Recognition of a bacterial sulfur carrier protein by an antibody Fv

A glutamate in a loop just beyond a helix was the most distinctive residue of this site, with four side chains or backbone positions of the starting antibody gathered around it. It belonged to the sulfur carrier subunit of bacterial molybdopterin synthase, the target in this study. All structures and binding outcomes described here came from computation, and none was measured.

Target sequence: MKIFLKYFSIYRDRFQKEEATRDYPSASSIKEIFLSHFQEGEDVEKFLKYTRFAVNAEFVPIETILNEGDELVFIPPVSGG

Starting Fv: VH: QVQLQQSGAELVKPGASVKISCKASGVTNKFYYMNWVKQRPGKGLEWIGQISLYSGRTNYNGKFKGKATLTADKSSSTAYMQLSSLSSEDSAVYFCARIQHGAPGILFAYWGQGTSVTVSS VL: DIQMTQTTSSLSASLGDRVTISCRASQDISKELNWYQQKPDGTVKLLIYYASRLYSGVPSRFSGSGSGTDYSLTISNLEQEDIATYFCQQTYSKPSTFGGGTKLEIK

This is the structural model for those sequences.
Amino acid sequence: MKIFLKYFSIYRDRFQKEEATRDYPSASSIKEIFLSHFQEGEDVEKFLKYTRFAVNAEFVPIETILNEGDELVFIPPVSGG
Amino acid sequence: QVQLQQSGAELVKPGASVKISCKASGVTNKFYYMNWVKQRPGKGLEWIGQISLYSGRTNYNGKFKGKATLTADKSSSTAYMQLSSLSSEDSAVYFCARIQHGAPGILFAYWGQGTSVTVSS
Amino acid sequence: DIQMTQTTSSLSASLGDRVTISCRASQDISKELNWYQQKPDGTVKLLIYYASRLYSGVPSRFSGSGSGTDYSLTISNLEQEDIATYFCQQTYSKPSTFGGGTKLEIK
Repeated sequence: MKIFLKYFSIYRDRFQKEEATRDYPSASSIKEIFLSHFQEGEDVEKFLKYTRFAVNAEFVPIETILNEGDELVFIPPVSGG
Repeated sequence: QVQLQQSGAELVKPGASVKISCKASGVTNKFYYMNWVKQRPGKGLEWIGQISLYSGRTNYNGKFKGKATLTADKSSSTAYMQLSSLSSEDSAVYFCARIQHGAPGILFAYWGQGTSVTVSS
Repeated sequence: DIQMTQTTSSLSASLGDRVTISCRASQDISKELNWYQQKPDGTVKLLIYYASRLYSGVPSRFSGSGSGTDYSLTISNLEQEDIATYFCQQTYSKPSTFGGGTKLEIK
């Protein structure tokens, strides 16, 4: 399953990339994709608490199952910088 | 410190099946993918497929679909690969490798020691 | 599938030399290229990711460069422990594919 990822703000800086195309197992959820971006031992709970997710320009829950060709965006807190 | 320990060498007859394991230690994050790679002498390396240790979902190189079956036991942090209908072309060293997506690119940062499978004639 | 080509299958060099190993992709892979070291005992270690990023714990005498279809690994000040086979890998498109390897010998 091919997914188009977009990284903004803190995520662009953290992952040193604005976008990526990735192949995941079919029926992968946003939750497992997002959390696979973090290193062993990181405290991911703060990222889970404050991050919103969009698929094809629509906000969706973290449990959303993705489809072939979906565009997934990790949206950090609004007043970030 | 993450380490991947694979099961020992296998000597098997044509037409049989074999199941090899890859146990991860030093792991606290279960949101990763275990990948499998085949290395035949003189043939280089071939990606077989991956399995999510969180969900058990898989995707395969189409070349290995029907040959390899990936499974996992999340509670023991162990991934398995079963190879079916073995022939001489399946004689190889098989590696597991853990990947992360969080840096630019995809990192195969942790590799098992390899498992030799020899299919006797 | 994206074909990865390492045209040099073996390379001989002296201790302290600088060597460069080349890798070419059959299409643009947008720097999604890794380099690996496989020691004679078969163990595999990641050296370089994203064409030029040094993996943690890897000596700084290893460096990577390239973009588009053309990539290289450079090893400065060769040491005895650098006797190994070196592979490139693209992670741009499924299935991920590897170069045929370049065996490095010290002489």

Numbering runs sequentially along each chain and follows no antibody scheme. Binder residues are marked VH or VL, and all other residues belong to the target.

In the starting complex, the glutamate, E40, met VH V2, T28 and N29 and formed a salt bridge with VH R98. VH F31 and Y33 lay against the helix bearing E32, L35 and S36, while CDR-H2 supplied hydrogen bonds to E32. CDR-H3 and VL covered Q16, K17, R22 and D23. Each candidate was made from the best design so far, the incumbent, and compared with it.

1. Mutation of Q to R at VH position 100 left predicted affinity essentially unchanged. The glutamine, in CDR-H3, had only grazed Q39, whereas the longer arginine lay against it and made a hydrogen bond. Such a bond may have done little more than replace one to water. The starting design remained the incumbent.

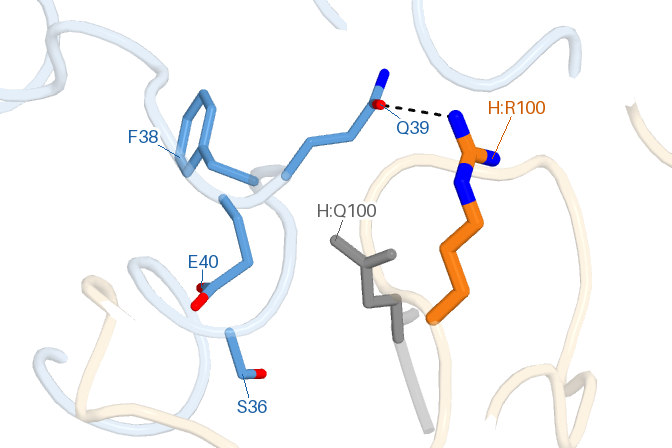
VH Q100R is shown near target Q39 and E40, with the old side chain gray, the new one orange and target residues blue, as in all close-ups. Here and below, any dashes link polar atoms that lie close in one sampled model; the text follows the consensus of the predictions, so the two can differ.

2. This candidate combined Y to P at VH position 54, N to K at VH position 59 and Y to D at VL position 50. Predicted affinity fell sharply. In CDR-H2, VH Y54 had rested on E32 and VH N59 on P25, while VL Y50 had just reached K17. The variant had no reliable modelled pose. Proline may have distorted the loop, but the three effects could not be separated.

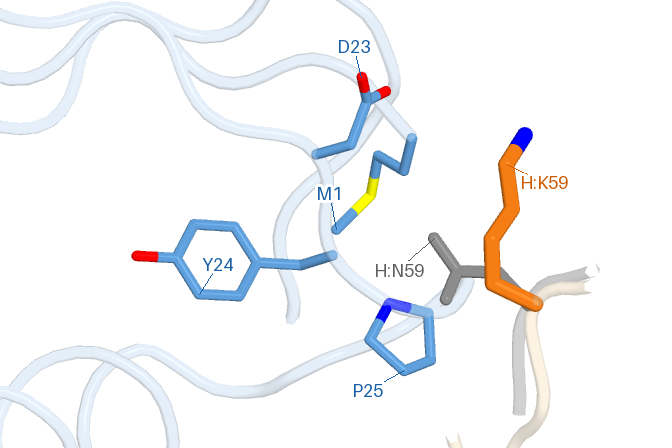
VH N59K is shown with target D23, Y24 and P25.

3. With F to L at VH position 31, Q to V at VH position 100 and E to G at VL position 32, the Fv was expected to be a much weaker binder. Its placement on the target became uncertain. The mutations removed an aromatic ring from E32 and L35, a marginal contact with Q39, and the carboxylate that had paired with K17 and R22. Either the ring or the charge could have been a costly loss.

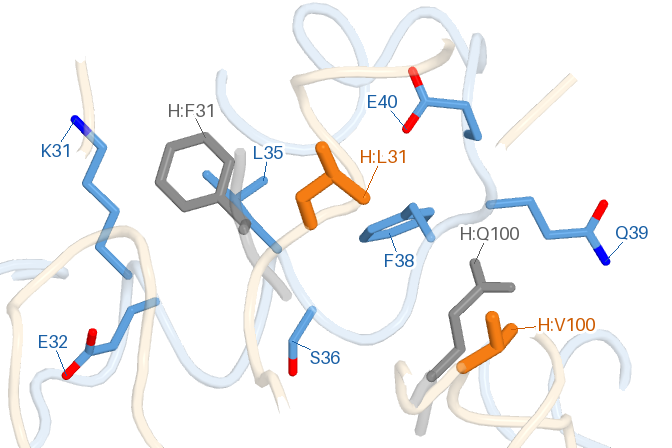
VH F31L and Q100V are laid onto the earlier pose near target E32, L35 and Q39.

4. A single mutation, Y to K at VH position 33, brought a large fall in predicted affinity. This CDR-H1 tyrosine had packed against Y24, P25 and S36, and with lysine no dependable complex emerged. A flexible, charged chain was probably a poor substitute for a flat ring against tyrosine and proline.

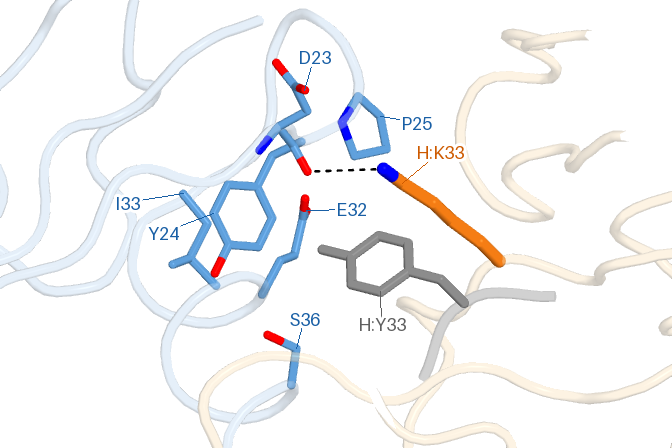
VH Y33K is shown with target Y24, P25 and S36.

5. Changing Y to N at VL position 50 gave a candidate expected to be a weaker binder. Both side chains, in CDR-L2, made only glancing contact with K17. The losses appeared elsewhere: VH Q50 gave up its hydrogen bond to the D23 backbone, and VH H101 left H37. The tyrosine may therefore have helped position neighboring loops.

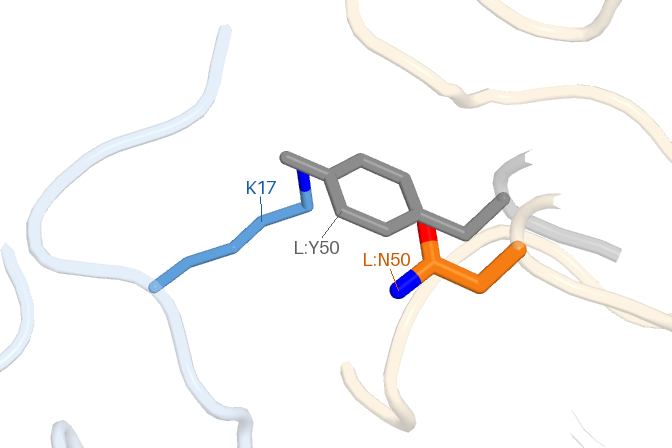
VL Y50N is shown beside target K17.

6. Predicted affinity fell steeply when E was changed to Q at VL position 32. This CDR-L1 glutamate had formed salt bridges with both K17 and R22, and the variant could not be placed with confidence. Glutamine kept nearly the same size and could still form hydrogen bonds, which pointed to the negative charge as the property that mattered.

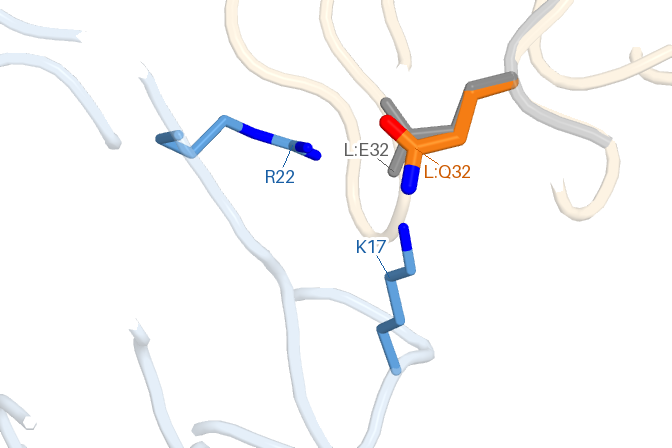
VL E32Q is laid onto the earlier pose beside target K17 and R22.

7. Mutation of T to G at VH position 58 raised predicted affinity. The CDR-H2 threonine had brushed P25 and S26, glycine brushed only P25, and neighboring VH R57 lost its hydrogen bond to the A27 backbone. These contacts did not explain the gain, although added backbone freedom may have contributed. The candidate became the incumbent.

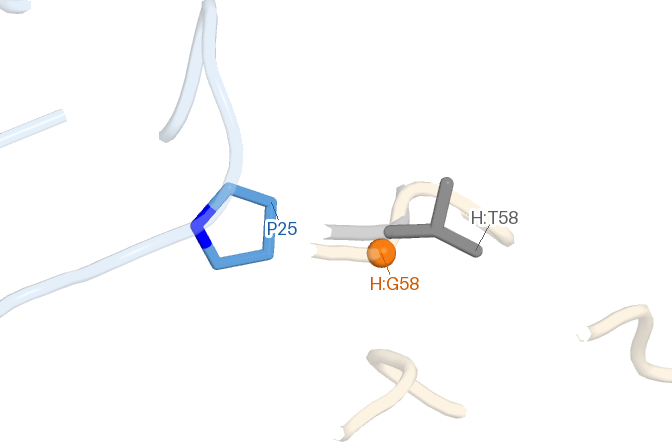
VH T58G is shown near target P25.

8. Three VH mutations came together: N to Y at position 29, G back to T at position 58 and A to G at position 103. Predicted affinity rose. In the incumbent, VH N29 had offered just a backbone hydrogen bond to E40. Tyrosine at this CDR-H1 position spread across L35, F38, Q39, E40 and V44 and hydrogen-bonded to the L35 backbone, a plausible fit for a partly hydrophobic patch at the helix end.

With threonine restored, VH R57 regained its bond to A27. VH G103 lay lightly against R14 and F15, while nearby VH H101 traded S36 for F15 and VH P104 gained a backbone hydrogen bond to K17. The tyrosine made the most visible difference, but its contribution was not isolated. This candidate became the incumbent, carrying VH Y29 and G103 forward.

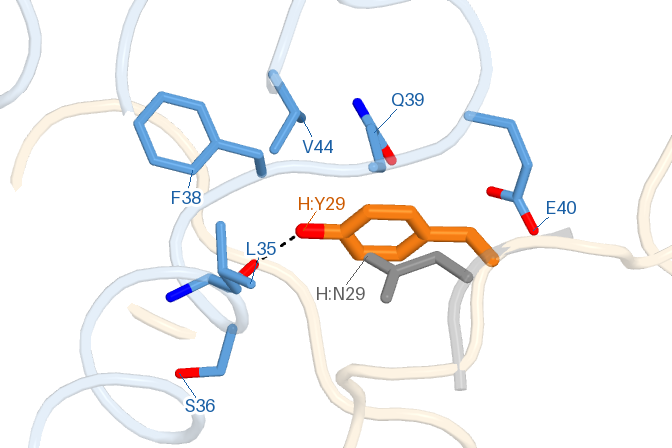
VH N29Y is shown with target L35, F38, Q39, E40 and V44.

9. The combination of V to I at VH position 27, Y to N at VH position 33 and G to E at VH position 103 was expected to be a far weaker binder. No convincing pose was obtained. VH V27 had been peripheral to E40, and VH G103 to R14 and F15. Loss of the ring against Y24, P25 and S36 was a reasonable suspect in view of candidate 4, though glutamate might also have crowded CDR-H3.

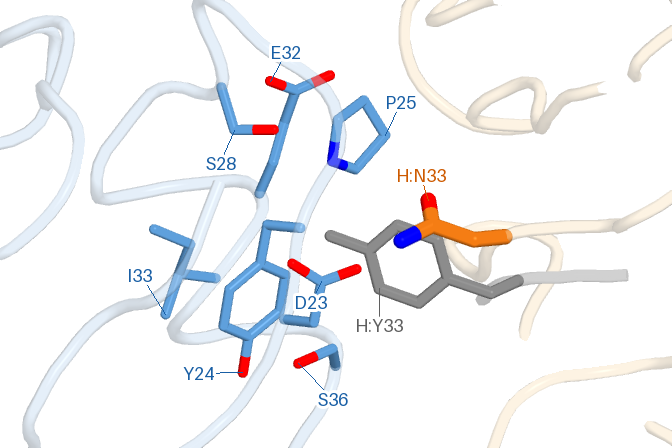
VH Y33N is shown with target Y24, P25 and S36.

10. Mutation of F to Y at VH position 31 lowered predicted affinity greatly. Phenylalanine had packed against K31, E32 and L35 along the helix, and tyrosine retained K31 and L35 but lost E32. The added hydroxyl may have displaced the ring or been poorly solvated there. The visible change was small for so large an effect.

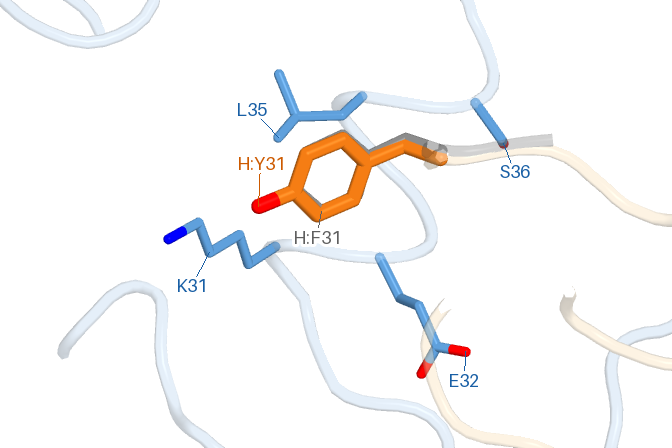
VH F31Y is shown against target K31, E32 and L35.

11. Y to W at VH position 29 was joined by N to H at VH position 59 and E to F at VL position 32. Predicted affinity dropped a long way, and the binding mode was left unresolved. Tryptophan lacked the hydroxyl suited to reaching the L35 backbone, and histidine altered the residue lying on Y24 and P25. Removing the charge facing K17 and R22 could alone have sufficed, as candidate 6 suggested.

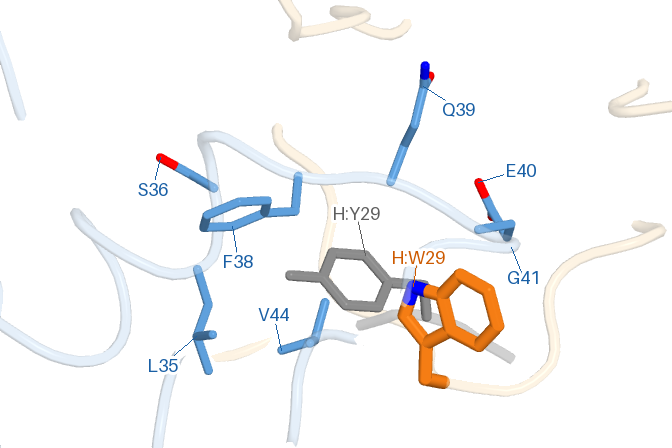
VH Y29W is laid onto the earlier pose near target L35, F38, E40 and V44.

12. After mutation of Y to F at VH position 33, predicted affinity held about level. Phenylalanine made the same contacts with Y24, P25 and S36. Set beside the lysine and asparagine variants, this suggested that the ring did the work and the hydroxyl was dispensable. The incumbent kept its tyrosine.

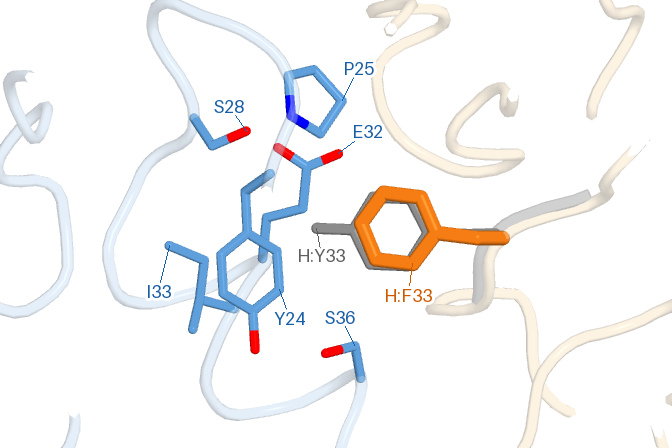
VH Y33F is shown with target Y24, P25 and S36.

13. Changing R to H at VH position 98 produced a much weaker predicted binder. The arginine, at the base of CDR-H3, had formed a salt bridge with E40. Histidine, shorter and mostly uncharged at neutral pH, kept no stable contact with the target. VH Y29 also lost Q39 and VH H101 lost F15, so the ion pair probably steadied more than its immediate surroundings.

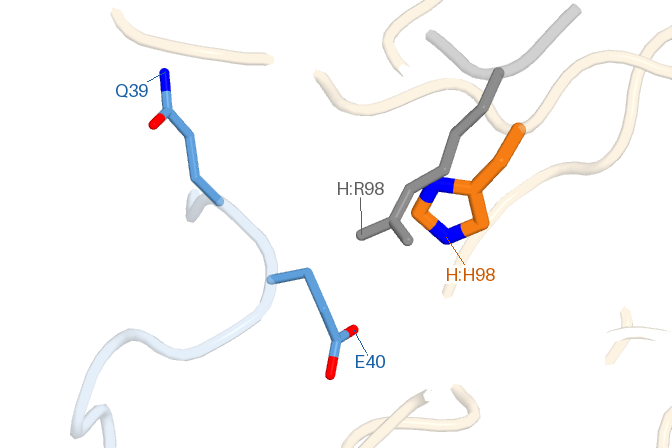
VH R98H is shown near target Q39 and E40.

14. A large fall in predicted affinity followed mutation of P to L at VH position 104. Proline had packed on Q16 and K17, with backbone hydrogen bonds to K17 and R22, whereas leucine packed only on F15. New contacts arose at E40, P25 and H37, but VH Y29 lost its packing on L35, F38 and Q39. The rigid proline had probably held CDR-H3 in a shape that seated the whole Fv. It was retained.

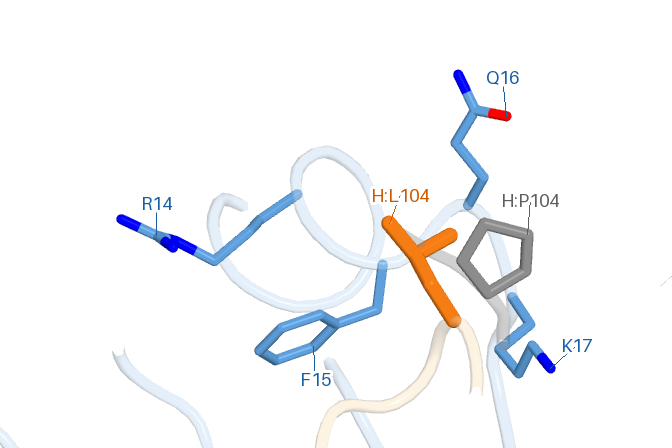
VH P104L is shown with target F15, Q16 and K17.

15. The next candidate carried N to E at VH position 59, P to N at VH position 104 and E to D at VL position 32. It was expected to bind far more weakly, and it yielded no trustworthy pose. A charge replaced the amide beside Y24 and P25, and CDR-H3 lost its proline. Aspartate kept the charge facing K17 and R22 but shortened its reach; whether that alone was tolerable remained unknown.

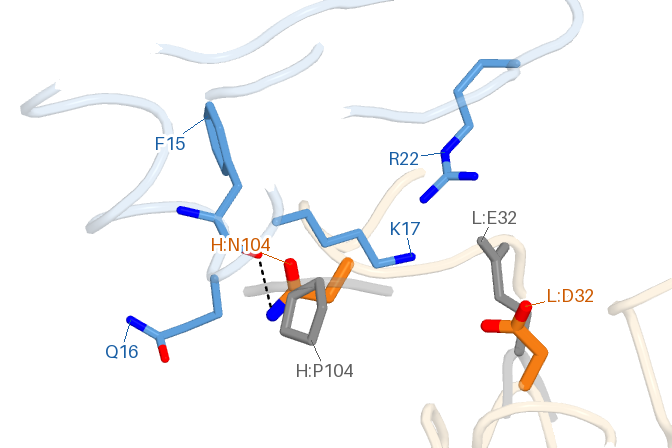
VH P104N and VL E32D are shown near target Q16, K17 and R22.

16. Three aromatic positions changed: F to W at VH position 31, Y to T at VH position 54 and Y to F at VL position 50. Predicted affinity fell heavily, with no well-defined complex. Tryptophan may have been too bulky against K31, E32 and L35, where even tyrosine had fared poorly. The loss of a ring over E32 and of a hydroxyl near K17 could not be assessed separately.

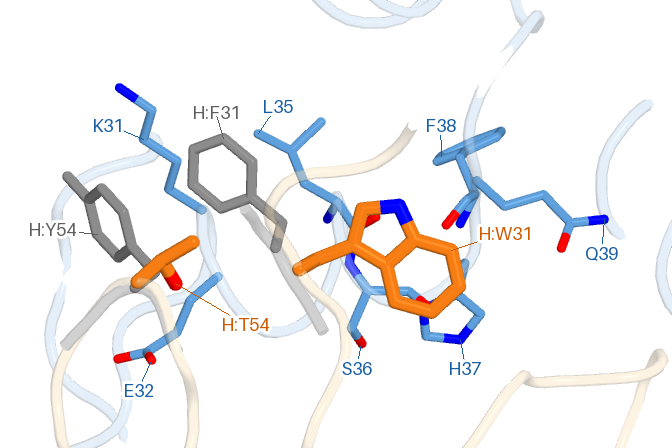
VH F31W and Y54T are laid onto the earlier pose near target K31, E32 and L35.

17. With N to D at VH position 59, P to R at VH position 104 and S to A at VL position 93, predicted affinity was much lower. Aspartate preserved the packing on Y24 and P25, and alanine gave up only a faint contact with D23. Arginine kept Q16 but lost the K17 packing and both backbone hydrogen bonds, while VH Y29 slipped off Q39. The proline replacement was the likeliest cause, consistent with candidate 14, and positive charge near K17 may have added to the cost.

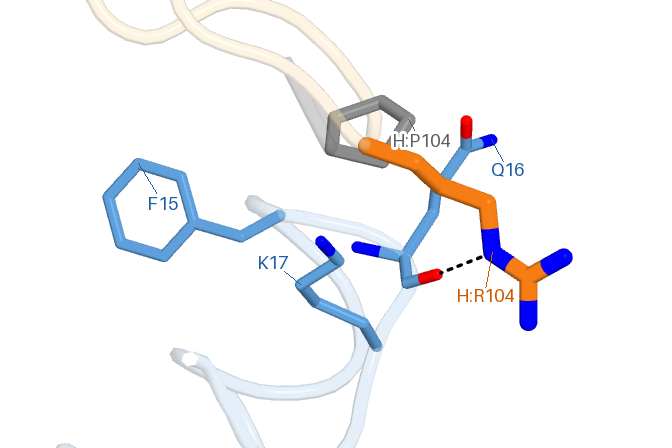
VH P104R is shown with target F15, Q16 and K17.

18. Y to I at VH position 29, Y to N at VH position 54 and Y to E at VL position 50 together made a far weaker predicted binder. Its orientation could not be established. Isoleucine offered neither the broad ring that had spanned L35 to V44 nor a side-chain hydrogen bond. Rings also disappeared beside E32 and K17, so no single mutation could be blamed.

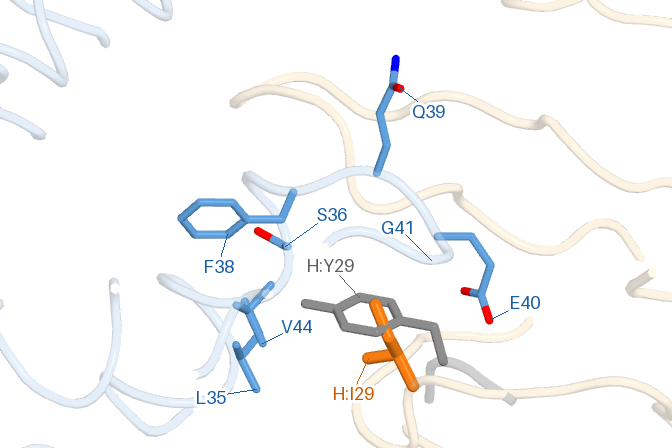
VH Y29I is laid onto the earlier pose near target L35, F38, E40 and V44.

Candidate 8 was the best design overall. It differed from the start only by N to Y at VH position 29 and A to G at VH position 103, yet it was expected to be a far stronger binder, and its interface was modelled with confidence.

Final Fv: VH: QVQLQQSGAELVKPGASVKISCKASGVTYKFYYMNWVKQRPGKGLEWIGQISLYSGRTNYNGKFKGKATLTADKSSSTAYMQLSSLSSEDSAVYFCARIQHGGPGILFAYWGQGTSVTVSS VL: DIQMTQTTSSLSASLGDRVTISCRASQDISKELNWYQQKPDGTVKLLIYYASRLYSGVPSRFSGSGSGTDYSLTISNLEQEDIATYFCQQTYSKPSTFGGGTKLEIK

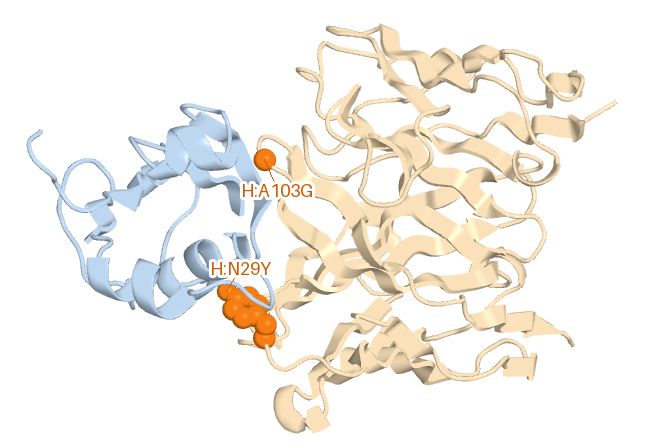
The final complex is shown with the target pale blue, the binder pale orange and the side chains that differ from the start as orange spheres.

The predictions favored a binder with an ion pair on each side of the site: arginine at VH 98 for E40, and glutamate at VL 32 for K17 and R22. Between them they favored aromatic rings, with phenylalanine at VH 31 on the helix and either tyrosine or phenylalanine at VH 33 against Y24 and P25. Tyrosine at VH 29, covering L35, F38 and V44, was favored in company with glycine at VH 103. Proline at VH 104 appeared to present the CDR-H3 backbone to K17 and R22, and tyrosine was preferred to asparagine at VL 50. VH S52, Y54 and S55 also held E32 in the final model, though none was tested alone.

The changes to avoid, by the same predictions, were neutralizing either ion pair, adding a hydroxyl at VH 31, putting a charged chain in place of the ring at VH 33, and replacing the proline at VH 104. An extra hydrogen bond to Q39 offered no evident advantage.